# Designing a minibinder for a Macrococcus GAF domain protein

The surface this binder covers brings together two parts of its target, a GAF domain-containing protein from Macrococcus. One is the N-terminal tail and the helix after it. The other is a later helix that runs into a glycine-rich loop. All structures and binding effects here are computed, and none has been measured.

Target sequence: MPFDYQQHLYELRQSLRVDFAGIAMPSDLAVQDDIRWLHVSGADNERYQRIHLQRGKGIAGSVMKSGRAWLEHHIDAHTFPDDRFNYPIIRSEKLTSFIAVPLWKYNRVAGVLLLGNRENRPLADNIQQLVDLNLAAGFGPFYGEDVFNCGQPG

Starting binder, 92 residues: GRSARDAADEAAVRAFKRQLQRDAAEIRRRIGNLSEQQFFYLVSRIARRFFRLYPRIRGETARRLGRYYEREMRRLGREFRAALEERRRRQQ

Folding the sequences together gives this model.
Amino acid sequence: MPFDYQQHLYELRQSLRVDFAGIAMPSDLAVQDDIRWLHVSGADNERYQRIHLQRGKGIAGSVMKSGRAWLEHHIDAHTFPDDRFNYPIIRSEKLTSFIAVPLWKYNRVAGVLLLGNRENRPLADNIQQLVDLNLAAGFGPFYGEDVFNCGQPG
Amino acid sequence: GRSARDAADEAAVRAFKRQLQRDAAEIRRRIGNLSEQQFFYLVSRIARRFFRLYPRIRGETARRLGRYYEREMRRLGREFRAALEERRRRQQ
Repeated sequence: MPFDYQQHLYELRQSLRVDFAGIAMPSDLAVQDDIRWLHVSGADNERYQRIHLQRGKGIAGSVMKSGRAWLEHHIDAHTFPDDRFNYPIIRSEKLTSFIAVPLWKYNRVAGVLLLGNRENRPLADNIQQLVDLNLAAGFGPFYGEDVFNCGQPG
Repeated sequence: GRSARDAADEAAVRAFKRQLQRDAAEIRRRIGNLSEQQFFYLVSRIARRFFRLYPRIRGETARRLGRYYEREMRRLGREFRAALEERRRRQQ
């Protein structure tokens, strides 16, 4: 029986009290290109389906490349300047805060989990810890970050 | 002399740990035959109990509870991955 991403993203949204949850994955894991939002919960529209990212681009591409979580408690023009076209998920979902974390398969980032809020609703102060606890047993085919993996791509 | 809140917190944590141990034992008994979906259904029930409890626990007790939970869930995850790999090898 395949893993039900939709059900578990919904459960994460409830557990973490966030407006949006999504998983981005590359079509070719070897090169980590053509990264798309394959599963979402709490989307306001279908525009996320048209987002295609290269490694290092956008939120998901940046997390895929760096292997490091990215947390923004408050998005505004001063912290995210006019280059908003590099962050289409923020625009399409109207996010005002987010946390994006790498999803690991062995020693490789194989996806990105994004959680976010709209209308200046805050993320919990300890959201990183809560995400880590929620993912402690893994998430579908993703086993969480290897403790000794520093996230340095080859 | 502990406060009544501290005593209540400790009792709730003990009850949570006992239930987690029962749930983990059931998972381990069946781990060779669980699909990924079945495994994550079972661990989700543990997670829901944890996340109902955790915000109500304070101080050092909360920190220890969080560490305990993380350790136990990581262990279950590793055990499931190992069982899944063994199953795949036997099917080749």

The binder meets this surface with its second and third helices. Each round makes a few swaps in the binder and compares the result with the baseline, the best design so far.

1. Q: Can I order E36M, Q37N and Y54F together without worrying about losing predicted binding? A: No, predicted binding drops sharply. In the baseline, binder Glu36 skims target Phe3, Gly140 and Pro141, while binder Gln37 hydrogen-bonds to target Asp4 and Gln7, and binder Tyr54 to target Gln129. The variant has no reliable placement on the target, so there are no new contacts to explain the loss.

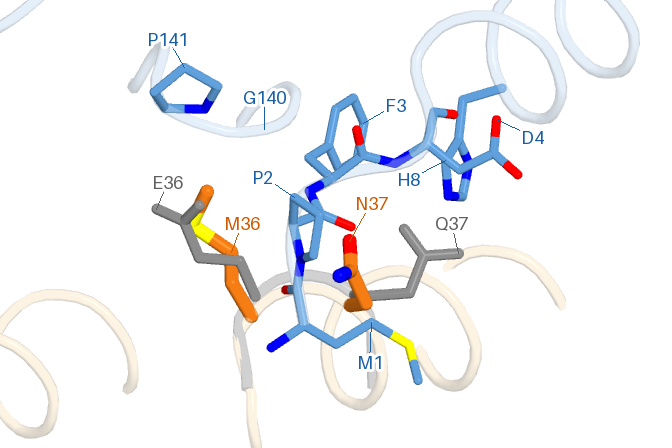
Q37N and E36M overlaid on the earlier pose near target Phe3, Asp4 and Gly140, with old side chains gray, new ones orange and target residues blue. In every panel, a dashed line is a polar contact in that particular model; only those that persist from model to model count as bonds in the text.

2. Q: Would E36D, F40Y and F51Y strengthen the binder's modelled grip on the target? A: No, the predicted grip is far weaker. Binder Phe40 starts against target Phe3 and the Ala137–Gly140 loop, and binder Phe51 against target Leu133 and Asn134. Both rings gain a hydroxyl while the acid at binder position 36 shortens. The modelled pose is too uncertain to show which change matters.

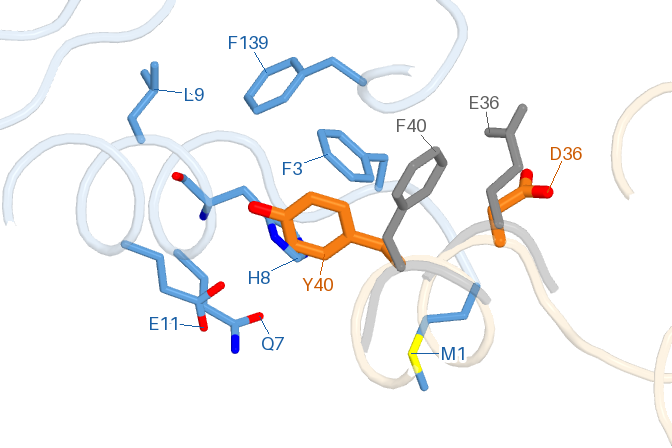
F40Y and E36D overlaid on the earlier pose near target Phe3, His8 and Phe139.

3. Q: Is the Q37G, F51Y, E70M variant predicted to bind more weakly than the baseline, or more strongly? A: Much more weakly, by prediction. Binder Gly37 gives up the glutamine's bonds and makes a backbone bond to target Met1. Binder Tyr51 hydrogen-bonds to target Asn134, and binder Met70 spreads from target Leu133 to Asp132 and Ala136. But the binder shifts, pulling its Tyr54 off target Leu130 and Leu133, which may cost more than the new contacts return.

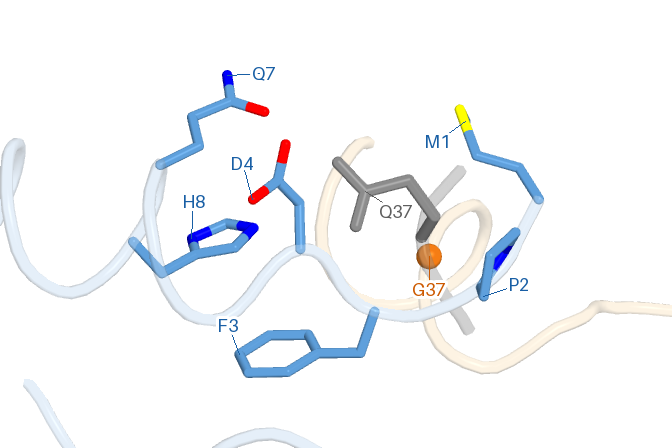
Q37G beside target Met1, Asp4 and Gln7.

4. Q: Is the pair F40L and E85S harmful or helpful to the complex? A: Very harmful, the model suggests. Leucine removes the flat ring that binder Phe40 lays against the target's glycine-rich loop, and serine is much shorter than binder Glu85, which bonds to target Tyr106. Either could matter, but no dependable pose emerges to tell us.

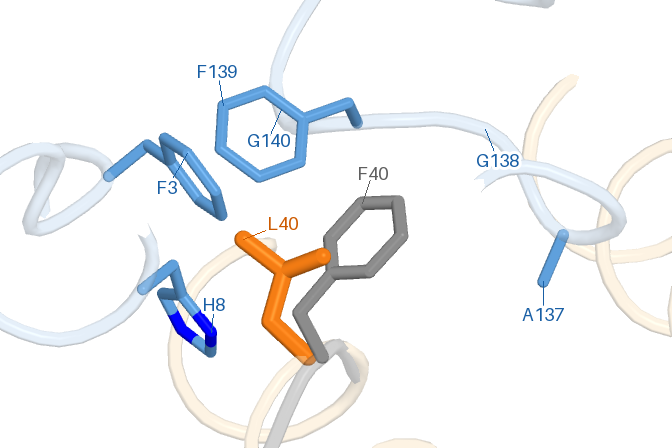
F40L overlaid on the earlier pose near target Phe3 and Ala137–Gly140.

5. Q: Is the F40H, S44N, M73S variant expected to gain or lose affinity? A: It is predicted to lose affinity. Binder His40 keeps most of the old ring's contacts and bonds to the backbone of target Gly140. Binder Asn44 keeps the serine's bond to target Glu11 and adds one to His8. Binder Ser73 still meets target Ala136 and Ala137. The contacts don't explain the loss, though serine offers those alanines less nonpolar surface than methionine does.

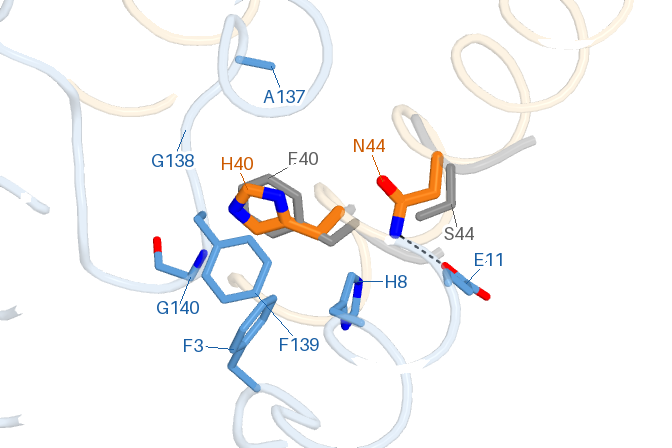
F40H and S44N near target His8, Glu11 and Gly140.

6. Q: Would Q37R with F51L be a gain or a loss for computed binding? A: A large predicted loss. Binder Arg37 only brushes the target's tail, where glutamine makes hydrogen bonds. Binder Leu51 sits loosely near target Ser15, Leu16, Leu130 and Asn134. The binder also moves, taking its Phe40 off target Ala137 and Gly138 and its Tyr54 off target Leu133. Loosening both parts of the site probably accounts for the drop.

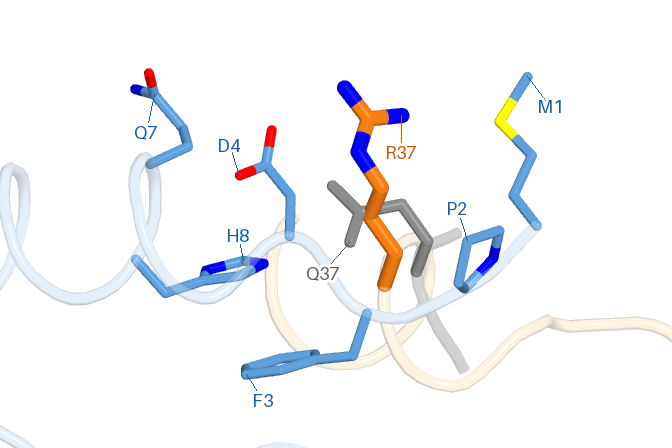
Q37R beside target Met1, Pro2 and Asp4.

7. Q: Can I order F40Y, Y54F and R63Q without risking predicted binding? A: Yes, binding is expected to improve, and this becomes the baseline. Binder Tyr40 keeps a ring against target Phe3 and the loop while adding bonds to the backbone of Ala137, Phe139 and Gly140. Glycine-rich loops leave their backbone accessible, which may suit tyrosine. Binder Phe54 loses its bond to target Gln129 but stays against it, Leu130 and Leu133. Binder position 63 makes no lasting contact either way. Elsewhere, binder Val43 gains target Ala137, and binder Glu85 lets go of target Tyr106. F40Y and Y54F each appeared in a losing variant, so context seems to matter.

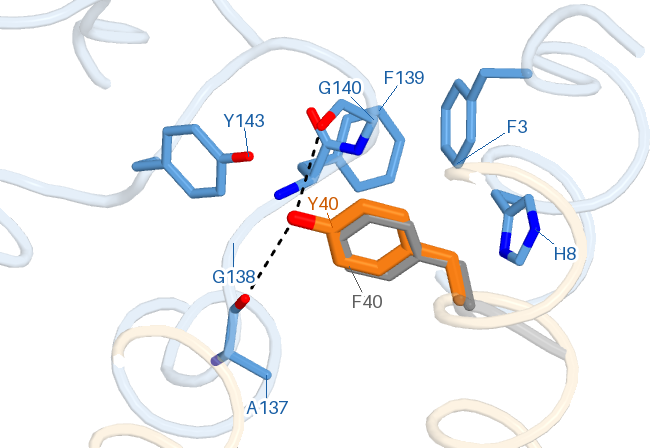
F40Y with target Phe3 and the Ala137–Gly140 loop.

8. Q: Would F39W and R81F tighten the binder's predicted grip? A: No, they weaken the modelled grip. Binder Phe81 adds target Pro141 to the arginine's contact with Tyr143, but the bulkier binder Trp39 only grazes target Ala137, where phenylalanine sits snugly. The pose moves, and binder Tyr40 loses its bonds to target Ala137 and Phe139. Binder Glu70 also nears target Asp132, a potentially repulsive pairing.

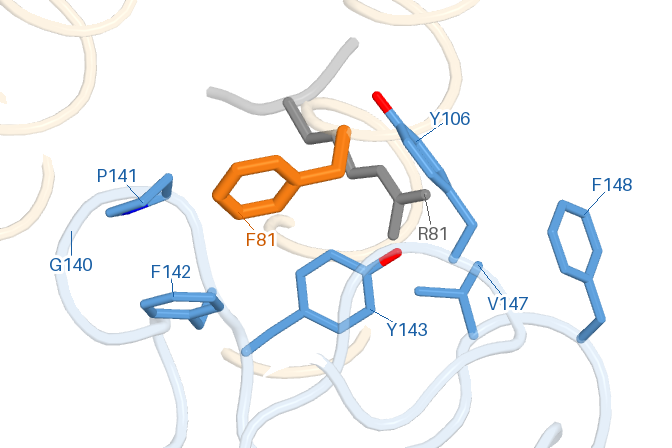
R81F near target Pro141 and Tyr143.

9. Q: Would the E36W, F80M, R81F variant have weaker or stronger predicted binding than the baseline? A: Far weaker, the model predicts. Binder Trp36 turns a glancing contact into a backbone bond with target Gly140 and packing against Pro141 and Tyr143. Binder Phe81 meets target Tyr106, Tyr143 and Val147, while binder position 80 stays out of contact. The cost may lie elsewhere: binder Arg48 loses its salt bridge to target Glu11, binder Tyr40 loses its bond to target Ala137, and binder Glu70 leaves target Leu133 and approaches Asp132.

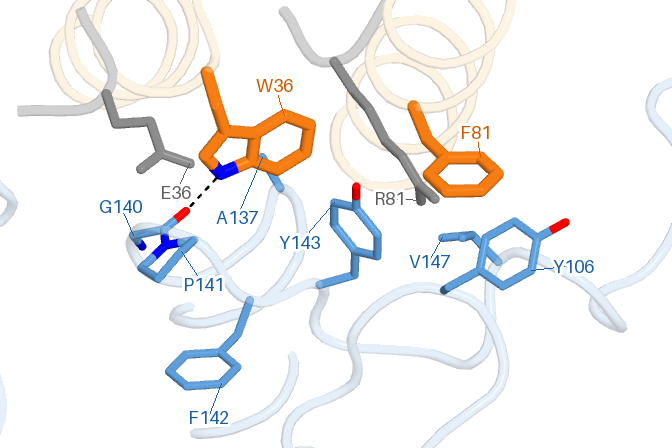
R81F and E36W near target Tyr106, Pro141 and Tyr143.

10. Q: Are E36K, F51L and E70K together harmful or helpful? A: Strongly harmful, by prediction. Two binder acids become bases, one beside target Gly140 and Pro141 and one beside target Leu133. Leucine replaces the binder ring that touches target Ser15, Leu133 and Asn134. The model cannot place this variant convincingly, so the cause stays open, though F51L has now featured in two large losses.

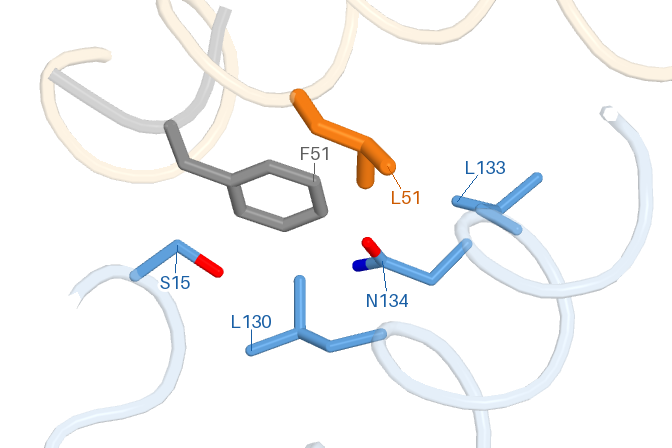
F51L with target Ser15, Leu130, Leu133 and Asn134.

11. Q: Is the E36M, A47N variant predicted to gain or lose affinity? A: It is expected to lose a great deal. Binder Glu36 makes only slight contact with target Gly140 and Pro141, and binder Ala47 has no consistent partner. Neither the old contacts nor the variant's unreliable pose explains the result.

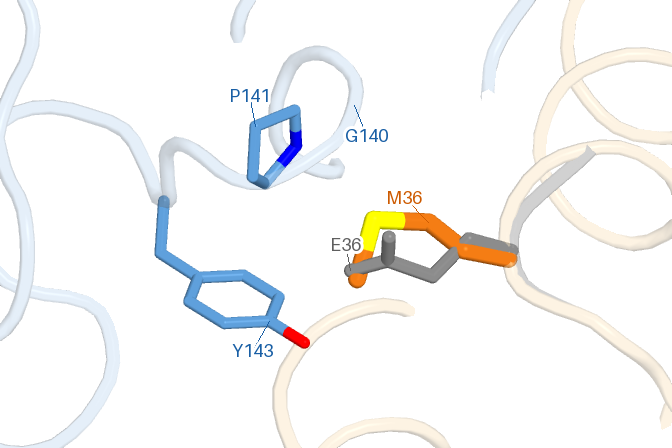
E36M overlaid on the earlier pose near target Gly140, Pro141 and Tyr143.

12. Q: Would A47N with E70A be a gain or a loss? A: A predicted gain, and both swaps join the baseline. Binder Asn47 hydrogen-bonds to the backbone of target Asn134, which the alanine does not reach. Binder Ala70 touches target Leu133 more lightly than glutamate does, but removes an acid from the neighborhood of target Asp132. The gain comes even though binder Tyr40 loses its bonds to target Ala137 and Phe139. Since A47N also appears in round 11, its bond is no guarantee of success.

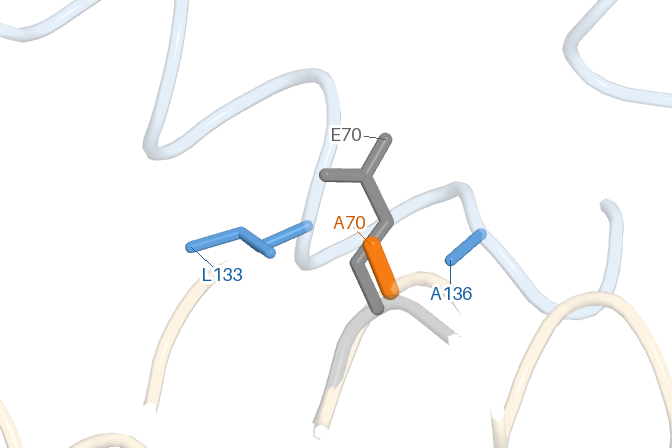
E70A beside target Leu133 and Ala136.

13. Q: Can I order Q37N and A62Q without worrying about losing modelled binding? A: Yes, predicted binding holds about steady, and the baseline stays. Binder Gln37 by now simply rests against target Met1, and the shorter asparagine does the same. Binder position 62 remains out of contact. Binder Phe51 picks up target Leu16, with no clear benefit.

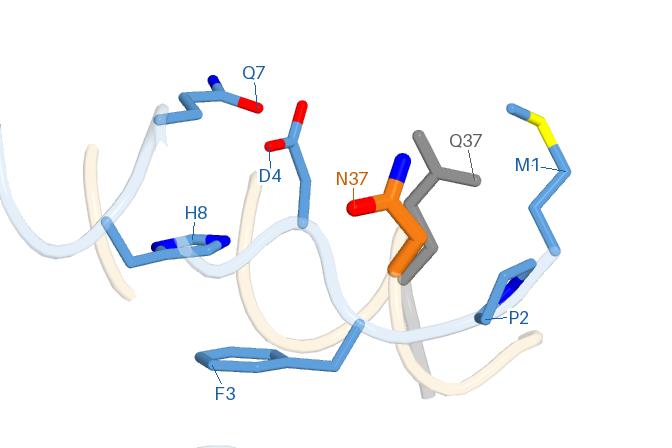
Q37N beside the target's Met1–Asp4 stretch.

14. Q: Would E36N, Q37R and R48H be expected to strengthen the grip? A: No, the computed grip weakens greatly. Binder Asn36 stays marginal at target Gly140, and binder Arg37 trades target Met1 for a faint touch on Pro2. Binder His48, shorter than arginine and usually uncharged, loses the salt bridge to target Glu11. That is a plausible cause, although the swaps aren't tested separately.

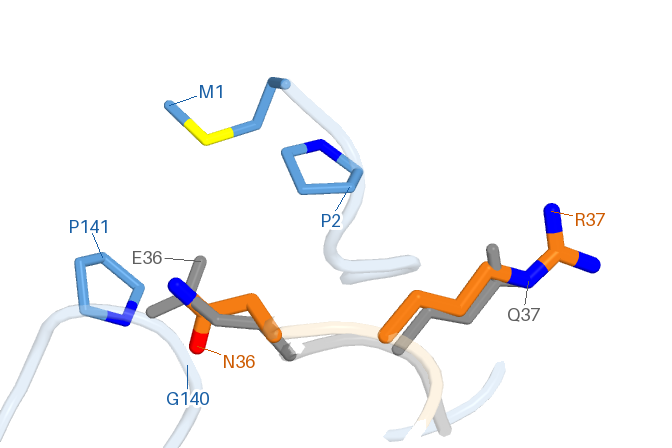
Q37R and E36N near target Met1, Pro2 and Gly140.

15. Q: Is the E36M, Q37N, F51T variant expected to bind more weakly or more strongly than the baseline? A: More strongly, the model predicts, and all three swaps are kept. Binder Met36 lies against target Phe3 and Gly140, a nonpolar patch that should suit it better than glutamate. Binder Asn37 now bonds to target His8 and the backbone of Pro2 and Asp4. Binder Thr51 trades the ring's packing for hydrogen bonds to target Ser15 and Asn134, while binder Tyr40 moves its backbone bond from target Gly140 to Ala137. E36M and Q37N brought no gain in earlier combinations, so the smaller threonine may help them settle into place.

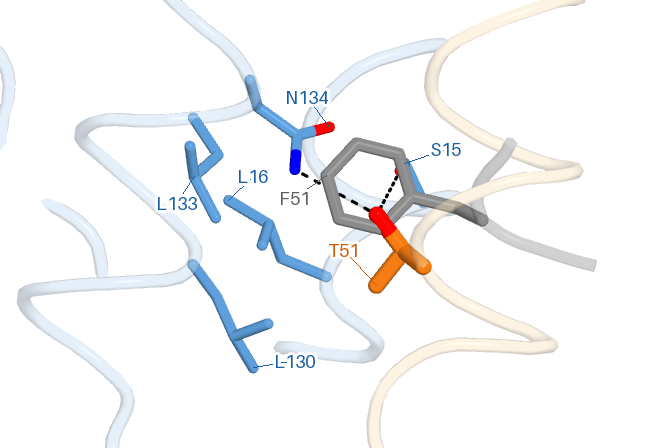
F51T among target Ser15, Leu130, Leu133 and Asn134.

The round 15 design is the best overall, with a confidently modelled interface and far better predicted binding than the start. It carries E36M, Q37N, F40Y, A47N, F51T, Y54F, R63Q and E70A.

Final binder: GRSARDAADEAAVRAFKRQLQRDAAEIRRRIGNLSMNQFYYLVSRINRRFTRLFPRIRGETAQRLGRYYAREMRRLGREFRAALEERRRRQQ

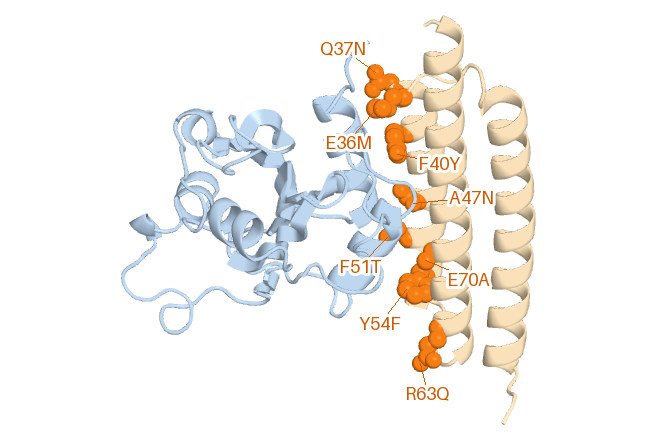
The final complex, with the target pale blue, the binder pale orange and side chains that differ from the start as orange spheres.

So what does this target want? The predictions favor a binder whose second helix carries most of the interface. At one end, that means a nonpolar methionine at 36 against target Phe3, a short amide at 37 for the target's tail, and a tyrosine at 40 that both covers the glycine-rich loop and bonds to its backbone. In the middle, they favor small polar groups, with binder Asn47 and Thr51 addressing target Asn134 and Ser15, and a long positive side chain, binder Arg48, for target Glu11.

Nonpolar surface completes the fit. Binder Phe50, Phe54 and Tyr69 surround target Leu133, binder Val43 and Met73 meet target Ala137, and binder Arg81 rests against target Tyr143. Binder position 70 appears to do well small and uncharged.

The predictions discourage arginine at binder position 37, leucine or histidine at 40, histidine at 48, leucine or tyrosine at 51, and new aromatic bulk at 36, 39 or 81. These verdicts all come from combined swaps, and several swaps in the final design also appear in losing variants, so check each change against the whole interface.